# Editing an antibody against the RNA-binding protein YhbY

A lysine near the end of a helix stands out on this face of the ribosome assembly RNA-binding protein YhbY, with loops from both chains of a designed antibody Fv converging on it. None of these binders has been made or assayed, so every structure and binding effect is a prediction.

Target: MITSKQRSFLKSLAHNLDPIVMIGKSGLTENIIKEMDICLETRELIKVKLQEGADLDPKETANIAAEKLGAEFVQAIGRKFVLYRYSKSQAKEGKQIVLPK

Starting design: VH: EVQLVESGGGLVQPGGSLRLSCAASGFDIDDYWMSWVRQAPGKGLEWVATINNGGGTKYYLDSVKGRFTISRDSSKNTLYLQMNSLRAEDTAVYYCAPGRLGAFQYWGQGTLVTVSS VL: DIQMTQSPSSLSASVGDRVTITCKASQNVQVFLAWYQQKPGKAPKTLIYLASSLQTGVPSRFSGSGSGTDFTLTISSLQPEDFATYFCLQGFSTSYTFGQGTKVEIK

Predicted complex (target, then binder):
């Protein structure tokens, strides 16, 4: 579980991120879950957008996704949310996000 | 290669205690939601307990709450189930099951717990 | 709790038959549904996760479909090694629940 300081740091990094995963009218599908899992492993911090056709609550969706992916919920703003997950593969390459103490 | 070795099963009287262990190799248990799933002889599968990948949150089947405690030791890559106040209905093979994405991905071979007078 | 109901409880089929097993959830579990195979005296084996994703090493004659409350496991051409009991699991809630199982017997 990340601290309030770490969450604030991740929010600041996410501010300029573009969404890289789009959730459409079909919601949290198999393909969307797998896409988020891959993106978390390669980027650690991802922004996800619920498109207008998605009849889902952004915060509720973010919490379900965080739980199933073993990720941290960072924030939800409008129809977008941000997830964080430490990646061993990125850390082995020295590319991990270094969280403040 | 993924391996899961459960141990600590045996015969115990009602009211007794046992501690199950699941030694994992080929993966880091801290990357998974680690669970215990049991199967009474000739019966179906029943989820018992889960500890999340961060280790801070634990979930239990209602009938075992207050009696069973799931825990882990990351330095030994080992999952535990402390079972107290055992009852006849706890008789089962207990499987260690690492999970991701809402499913158990791997299964050990199980350890038998028999609760009988 | 989310109840999972499998149908049928058992079936007999011949080698080469198409076998269909259904699983119905009492609540919307989205795609968080898995299928397991268990042979007598053995640990369960994962077949399908996320309703339709085939686990590595599982033959392509196995397939899963559905979302929400109604799910299907299909074996397109039954083989002798497919004689087993099959279980579904919902993993949507943290109180995971299995179906009661479907025993597939060779006629």
């Amino acid at each position: 579980m990340i601290t309030s300081k770490q969450r604030s740091f991740l929010k600041s990094l996410a501010h300029n991120l573009d969404p890289i995963v789009m959730i459409g009218k079909s919601g949290l599908t198999e393909n969307i879950i797998k896409e988020m899992d891959i993106c978390l492993e390669t980027r650690e911090l991802i922004k996800v957008k619920l498109q207008e056709g998605a009849d889902l609550d952004p915060k509720e969706t973010a919490n379900i996704a965080a739980e199933k992916l073993g990720a941290e919920f960072v924030q939800a703003i409008g129809r977008k949310f941000v997830l964080y997950r430490y990646s061993k593969s990125q850390a082995k390459e020295g590319k991990q996000i270094v969280l403040p103490k | 290669e993924v391996q899961l070795v459960e141990s600590g099963g045996g015969l115990v009287q009602p009211g007794g205690s046992l501690r199950l262990s699941c030694a994992a190799s080929g993966f880091d248990i801290d990357d998974y939601w680690m669970s215990w799933v049991r199967q009474a002889p000739g019966k179906g599968l029943e989820w018992v307990a889960t500890i999340n990948n961060g280790g801070g949150t634990k979930y239990y089947l209602d009938s075992v709450k207050g009696r069973f405690t799931i825990s882990r030791d990351s330095s030994k890559n080992t999952l535990y189930l402390q079972m107290n106040s055992l009852r006849a209905e706890d008789t089962a093979v207990y499987y260690c099951a690492p999970g991701r994405l809402g499913a158990f991905q791997y299964w050990g071979q199980g350890t038998l717990v028999t609760v009988s007078s | 709790d989310i109840q999972m109901t499998q149908s049928p409880s058992s079936l007999s089929a011949s080698v080469g038959d198409r076998v269909t097993i259904t699983c119905k959830a009492s609540q919307n579990v989205q795609v968080f549904l898995a299928w397991y195979q268990q042979k007598p005296g053995k640990a369960p084996k994962t077949l399908i996760y996320l309703a339709s994703s085939l686990q590595t090493g599982v033959p392509s004659r196995f397939s899963g479909s559905g979302s929400g409350t109604d799910f299907t496991l299909t074996i397109s051409s039954l083989q002798p090694e497919d004689f087993a009991t099959y279980f579904c699991l919902q993993g949507f809630s943290t109180s995971y629940t299995f179906g009661q199982g479907t025993k597939v017997e060779i006629k």

That lysine is the target's Lys68. Numbering runs sequentially along each chain, not by an antibody scheme. Each step edits the parent, the best design so far.

## Step 1

Heavy-chain leucine 101 goes to lysine and light-chain phenylalanine 32 to tryptophan. The leucine makes a backbone hydrogen bond with target Lys68, and the phenylalanine rests on target Ile33, Ile64 and Lys68. The variant ranks far worse, with no reliable pose. Added charge or bulk may suit this greasy patch poorly.

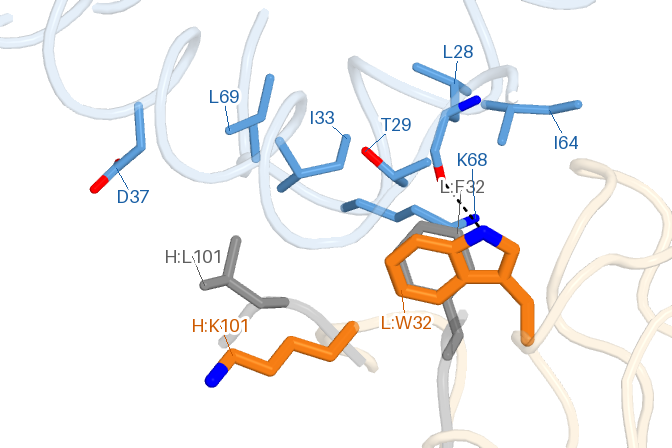
Light-chain Trp32 and heavy-chain Lys101 near target Ile33, Ile64 and Lys68, with old side chains gray, new ones orange and the target blue. The close-ups each come from a single predicted structure, whose polar contacts are dashed; the text follows the consensus of the predictions, so the two can differ.

## Step 2

Heavy-chain aspartate 31 to asparagine replaces a salt-bridge partner of target Lys88. Light-chain phenylalanine 92 to aspartate replaces a residue that covers target Ile64 and bonds to Lys68 through its backbone. Predicted affinity decreases sharply, and the model finds no convincing placement. Either the lost charge pair or an acid beside Ile64 could be responsible.

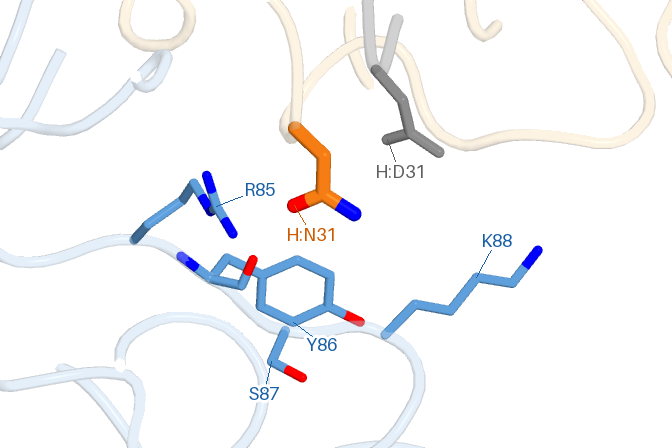
Heavy-chain aspartate 31 to asparagine, with target Arg85 and Lys88.

## Step 3

Heavy-chain leucine 101, backbone-bonded to target Lys68, becomes histidine. Light-chain threonine 94, which grazes target Glu67, becomes tyrosine. The pair badly underperforms in silico. Without a trustworthy pose, the cause stays open.

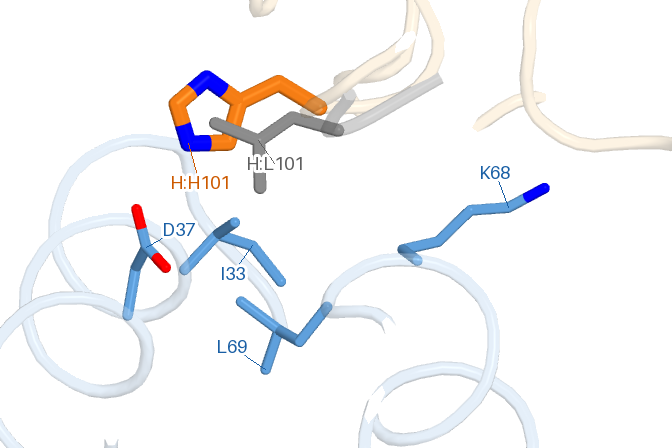
Heavy-chain leucine 101 to histidine, overlaid on the parent's pose, with target Ile33, Asp37, Lys68 and Leu69.

## Step 4

The edits are heavy-chain glycine 102 to proline, at the edge of target Lys68, and light-chain tyrosine 49 to glutamate, a framework position lying against target Lys34. The modelled interface deteriorates severely, leaving no dependable pose. Proline may distort CDR-H3, and glutamate gives up a ring's packing surface.

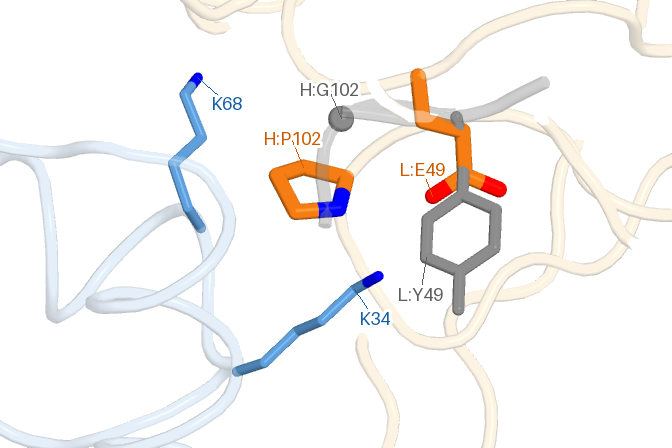
Heavy-chain Pro102 and light-chain Glu49, with target Lys34 and Lys68.

## Step 5

Heavy-chain asparagine 52 goes to arginine, heavy-chain leucine 101 to phenylalanine, and light-chain tyrosine 49 to tryptophan. The asparagine has no lasting contact, the leucine bonds to the backbone of target Lys68, and the tyrosine leans on target Lys34. The modelled interface improves, and this becomes the parent.

Heavy-chain Arg52 donates hydrogen bonds to the backbone of target Ala66 and Ala71. Heavy-chain Phe101 keeps its backbone bond and spreads over target Ile33, Asp37 and Leu69. Light-chain Trp49 still meets target Lys34, though light-chain Leu50 no longer does. The added heavy-chain contacts plausibly explain the gain, but no edit is isolated.

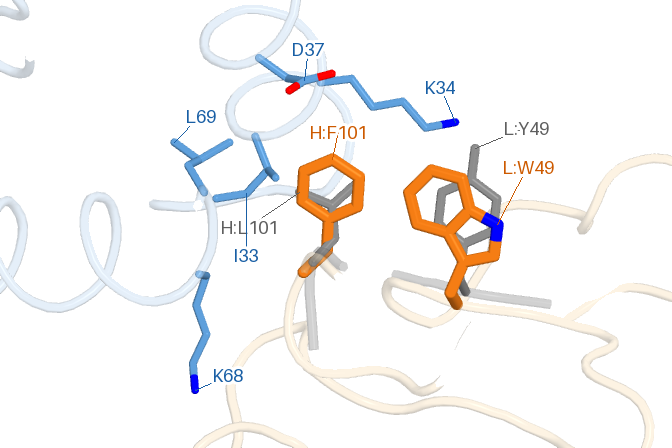
Heavy-chain Phe101 and light-chain Trp49, with target Ile33, Lys34, Asp37 and Leu69.

## Step 6

Heavy-chain phenylalanine 101, on target Ile33, Asp37 and Leu69, returns to leucine, while heavy-chain glycine 102, skimming target Lys68, goes to arginine. The modelled interaction gets much weaker. Leucine retains the packing, but the arginine brings positive charge against target Lys68, which loses its bonds to the backbones of heavy-chain 101 and light-chain Gly91. Repulsion and crowding are likely contributors.

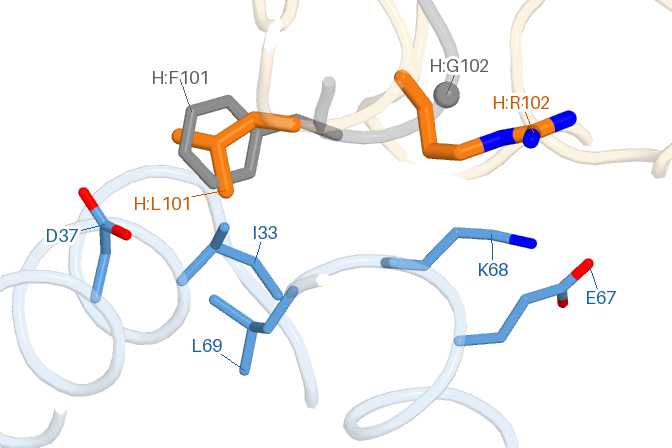
Heavy-chain Leu101 and Arg102, with target Ile33, Lys68 and Leu69.

## Step 7

Heavy-chain threonine 57, which has no stable contact, goes to serine, and light-chain tryptophan 49, against target Lys34, reverts to tyrosine. This design ranks better and is carried forward. The serine makes no steady contact either. Light-chain Tyr49 and Leu50 now both reach target Lys34, perhaps because the smaller ring leaves room. Heavy-chain Arg100 loses its salt bridge to target Asp37, however, so the contacts explain the gain only partly.

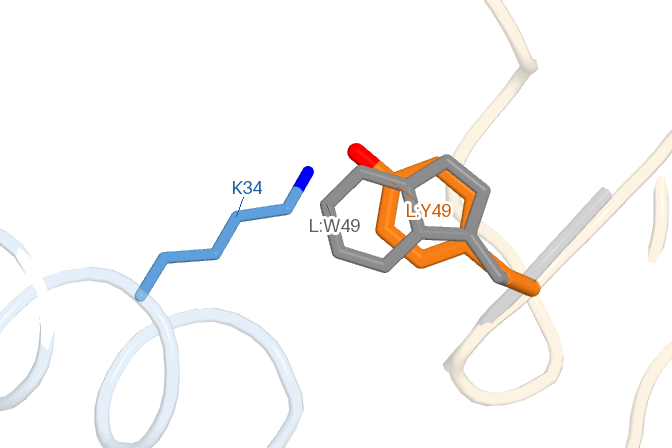
Light-chain tryptophan 49 to tyrosine, with target Lys34.

## Step 8

Heavy-chain aspartate 28 to serine is paired with heavy-chain phenylalanine 101 to glutamine. The aspartate forms a salt bridge with target Lys88, and the ring covers target Ile33, Asp37 and Leu69. Predicted affinity decreases steeply. Serine only brushes target Lys88, while glutamine keeps the backbone bond but packs against target Ile33 alone. New hydrogen bonds elsewhere apparently cannot compensate.

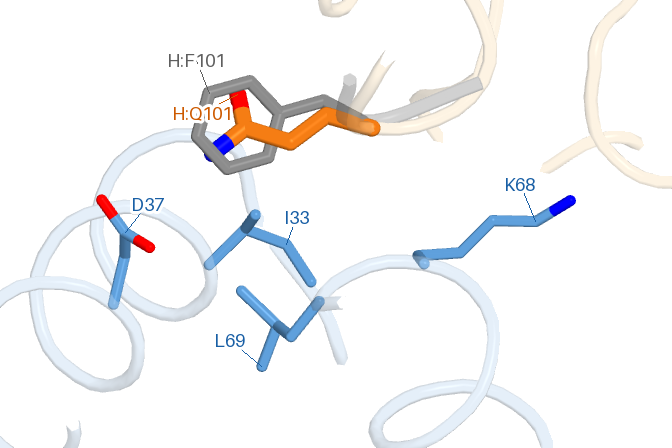
Heavy-chain phenylalanine 101 to glutamine, with target Ile33, Asp37 and Leu69.

## Step 9

Heavy-chain arginine 100, in light contact with target Asp37 and Lys68, becomes serine. Light-chain serine 53, hydrogen-bonded to target Lys34, becomes glycine. The result ranks far worse. The glycine backbone bonds to target Glu30, but the pose shifts and packing on target Lys34, Gly70 and Lys88 is reduced. One or both old side chains may help hold the binder in register.

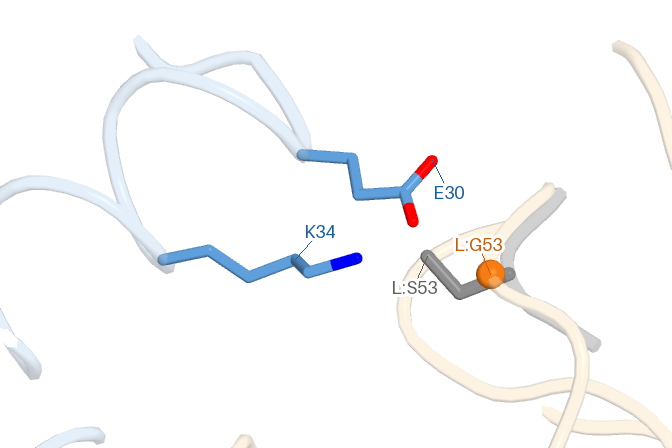
Light-chain serine 53 to glycine, with target Glu30 and Lys34.

## Step 10

Heavy-chain aspartate 28 goes to glycine, light-chain tyrosine 49 to arginine, and light-chain threonine 94 to lysine. The old residues respectively pair with target Lys88, lie on Lys34 and graze Glu67. The variant underperforms heavily in silico, and no credible pose emerges. Each edit makes the binder more positive, which may be unwelcome among the target's lysines.

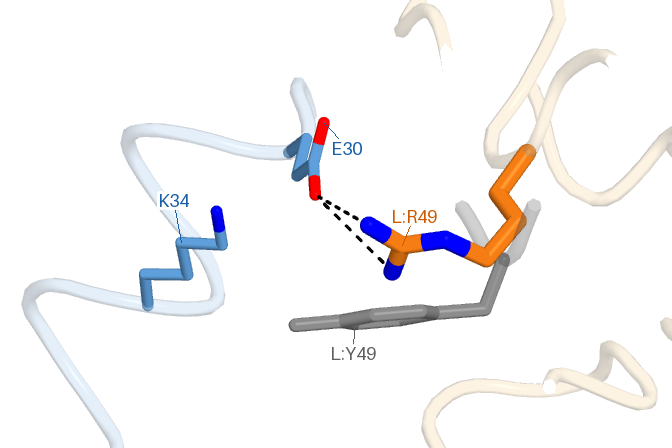
Light-chain tyrosine 49 to arginine, with target Glu30 and Lys34.

## Step 11

In the heavy chain, arginine 52 goes to proline, asparagine 53 to glutamine, and phenylalanine 101 to leucine. The first two bond to the backbone of target Ala71 and Gly70 respectively, and the ring covers target Ile33, Asp37 and Leu69. The modelled interface deteriorates markedly. Glutamine preserves the hold on target Gly70, but proline makes no steady contact and leucine keeps only its backbone bond. Those losses probably undo the gains of step 5.

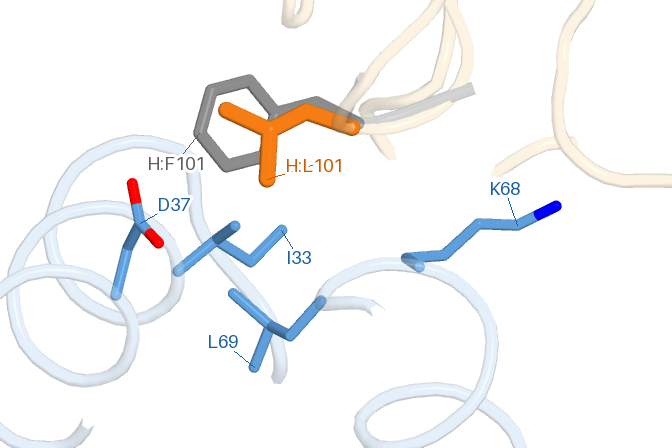
Heavy-chain phenylalanine 101 to leucine, with target Ile33, Asp37 and Leu69.

## Step 12

Light-chain valine 31 to isoleucine comes with light-chain phenylalanine 32 to isoleucine. The valine touches target Thr29, and the ring spans target Ile33, Ile64 and Lys68. A large decrease in predicted affinity follows. Light-chain Ile31 reaches more widely, adding target Leu28, Glu30 and Ile33, but light-chain Ile32 retains only Lys68. Broader contact next door seems a poor substitute for a ring bridging the target's isoleucines.

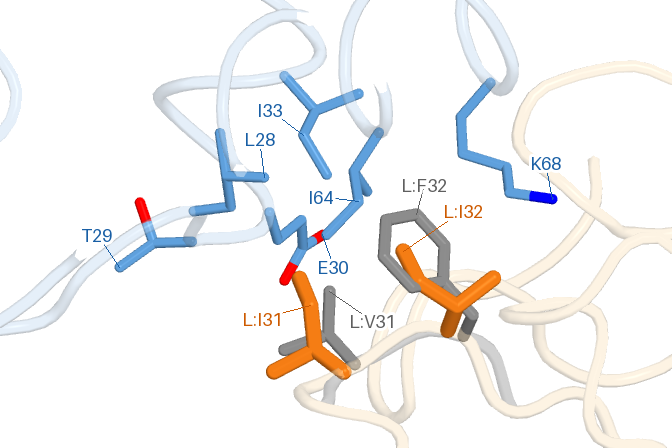
Light-chain Ile31 and Ile32, with target Thr29, Ile33, Ile64 and Lys68.

## Step 13

Heavy-chain arginine 52, bonded to the backbone of target Ala71, becomes tyrosine. Light-chain phenylalanine 92, which covers target Ile64 and bonds to Lys68, becomes tryptophan. The modelled interaction gets far weaker. Tyrosine settles on target Glu67 and tryptophan on Leu28 and Ile64, but both old hydrogen bonds vanish, as does that from heavy-chain Asn53 to target Gly70. The extra packing apparently fails to repay them.

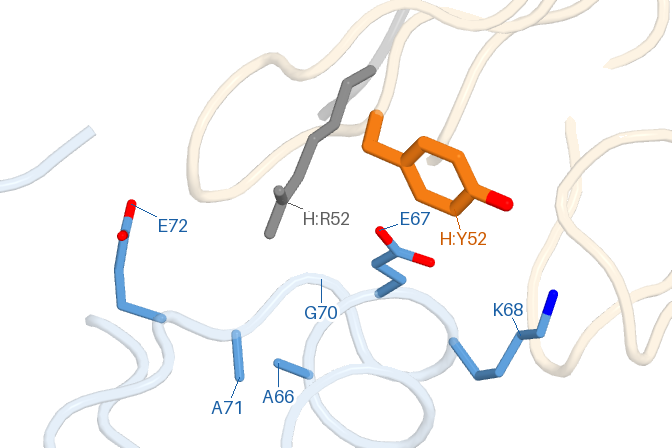
Heavy-chain arginine 52 to tyrosine, with target Glu67, Gly70 and Ala71.

## Step 14

Heavy-chain glycine 102 goes to phenylalanine, light-chain serine 93 to leucine, and light-chain threonine 94 to asparagine. The first two barely reach target Lys68, and the third skims Glu67. The design ranks much worse and has no reliable pose. Together with the proline and arginine variants, this suggests little room at heavy-chain 102, although it is never edited alone.

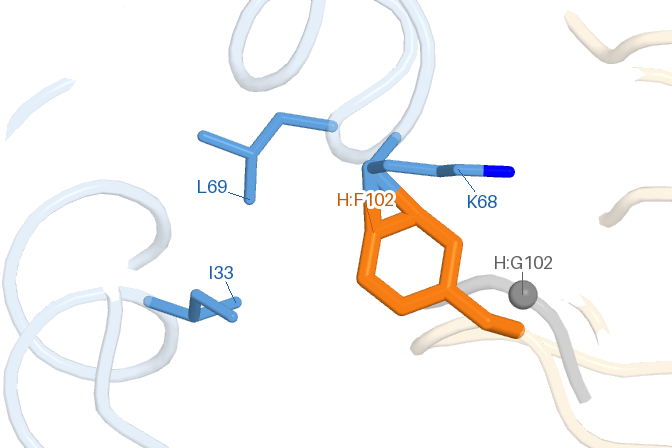
Heavy-chain glycine 102 to phenylalanine, with target Ile33, Lys68 and Leu69.

## Step 15

Light-chain glutamine 30 goes to tyrosine and light-chain phenylalanine 92 to leucine. The glutamine just brushes target Leu28 and Ile64, while the phenylalanine covers Ile64 and bonds to Lys68 through its backbone. The pair outperforms the parent in silico and replaces it.

Light-chain Tyr30 now packs against target Leu28 and Ile64, and light-chain Leu92 preserves both of its predecessor's contacts. Heavy-chain Arg100 also regains its salt bridge to target Asp37. Fuller burial of the hydrophobic patch is a likely reason, with the smaller leucine perhaps making space for the new ring.

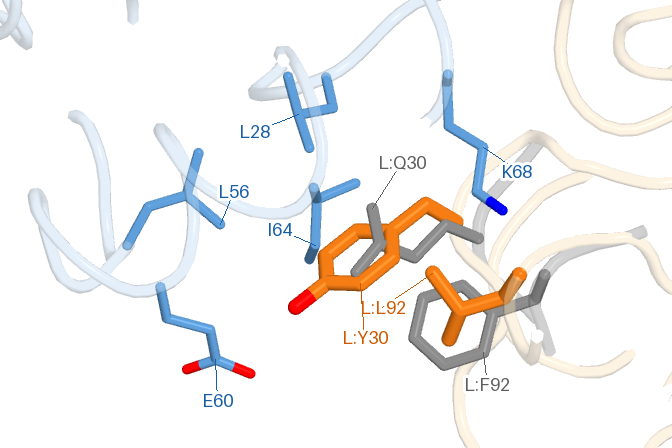
Light-chain Tyr30 and Leu92, with target Leu28, Ile64 and Lys68.

## Step 16

Light-chain phenylalanine 32, across target Ile33, Ile64 and Lys68, goes to tryptophan. Light-chain glycine 91, whose backbone bonds to that lysine, goes to arginine. The modelled interface deteriorates drastically, with no convincing placement. Both edits add bulk around target Lys68, and arginine adds like charge, so crowding or repulsion could be the cause.

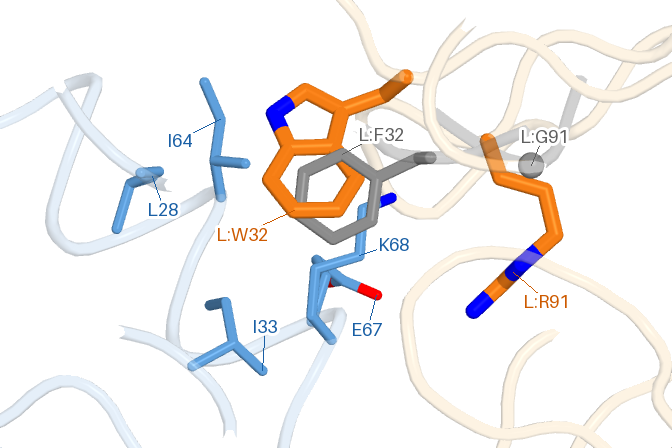
Light-chain Trp32 and Arg91, with target Ile33, Ile64 and Lys68.

## Step 17

Heavy-chain aspartate 28, paired with target Lys88, becomes glycine, and light-chain tyrosine 30, on target Leu28 and Ile64, becomes aspartate. Predicted affinity decreases greatly. Neither replacement holds a steady contact, and heavy-chain Arg52 lets go of target Ala71. Losing anchors in both chains probably accounts for the drop.

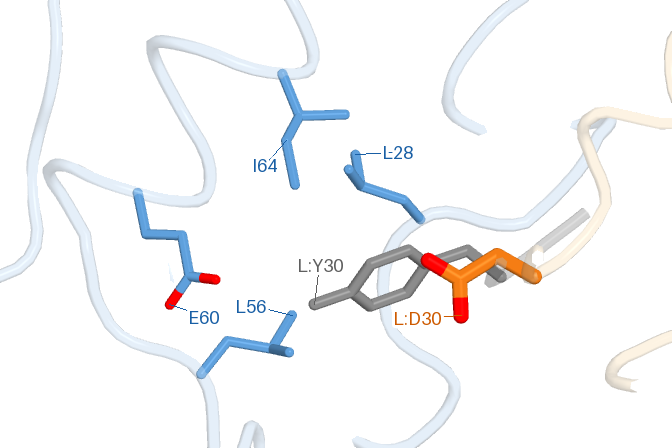
Light-chain tyrosine 30 to aspartate, with target Leu28, Glu60 and Ile64.

## Step 18

Heavy-chain aspartate 28 goes to serine and light-chain leucine 92 to asparagine. The aspartate pairs with target Lys88, while the leucine covers target Ile64 and bonds to Lys68. The modelled interaction gets substantially weaker. Serine offers target Lys88 a neutral hydrogen bond, and asparagine keeps the backbone bond but loses the packing on Ile64. Hydrogen bonding alone seems insufficient at one or both positions.

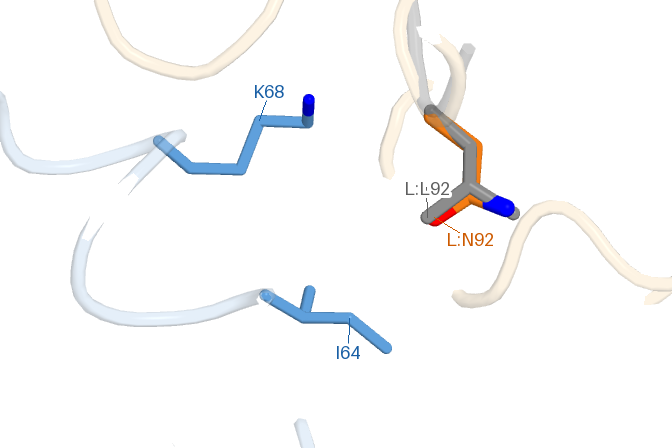
Light-chain leucine 92 to asparagine, with target Ile64 and Lys68.

## The resulting design

The design from step 15 is the best overall, ranking far better than the start, with a confidently predicted interface. It carries heavy-chain Arg52, Ser57 and Phe101, and light-chain Tyr30 and Leu92.

Final design: VH: EVQLVESGGGLVQPGGSLRLSCAASGFDIDDYWMSWVRQAPGKGLEWVATIRNGGGSKYYLDSVKGRFTISRDSSKNTLYLQMNSLRAEDTAVYYCAPGRFGAFQYWGQGTLVTVSS VL: DIQMTQSPSSLSASVGDRVTITCKASQNVYVFLAWYQQKPGKAPKTLIYLASSLQTGVPSRFSGSGSGTDFTLTISSLQPEDFATYFCLQGLSTSYTFGQGTKVEIK

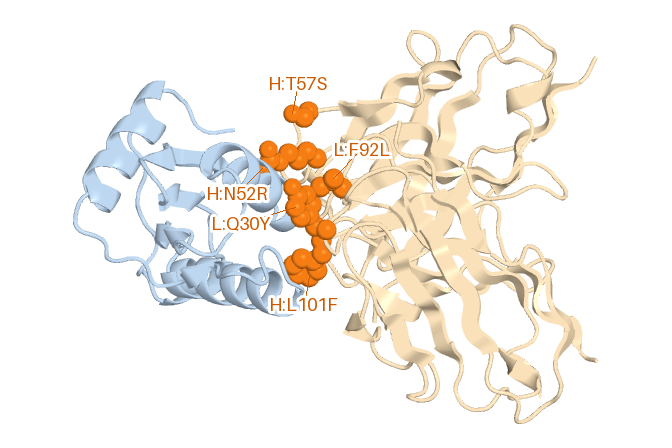
The final complex, with the target pale blue, the binder pale orange and side chains that differ from the start as orange spheres.

## What this target wants

The predictions favor surrounding target Lys68 with backbone hydrogen bonds, from heavy-chain 101 and light-chain 91 and 92, while keeping glycine at heavy-chain 102 and light-chain 91. The adjoining hydrophobic surface of target Leu28, Ile33, Ile64 and Leu69 is best covered by phenylalanines at heavy-chain 101 and light-chain 32, tyrosine at light-chain 30 and leucine at light-chain 92.

Around the rim, the models prefer heavy-chain Arg52 and Asn53 bonding to the target backbone at Ala71 and Gly70, heavy-chain Asp28 and Asp31 facing target Lys88, and heavy-chain Arg100 near target Asp37. Light-chain Tyr49, Leu50, Ser52 and Ser53 supply packing and hydroxyl groups for target Glu30 and Lys34.

The predictions disfavor added positive charge or bulk beside target Lys68, small polar or charged replacements on the hydrophobic patch, and loss of the acids facing target Lys88. Because the edits all come in combinations, these preferences are inferred from patterns across variants.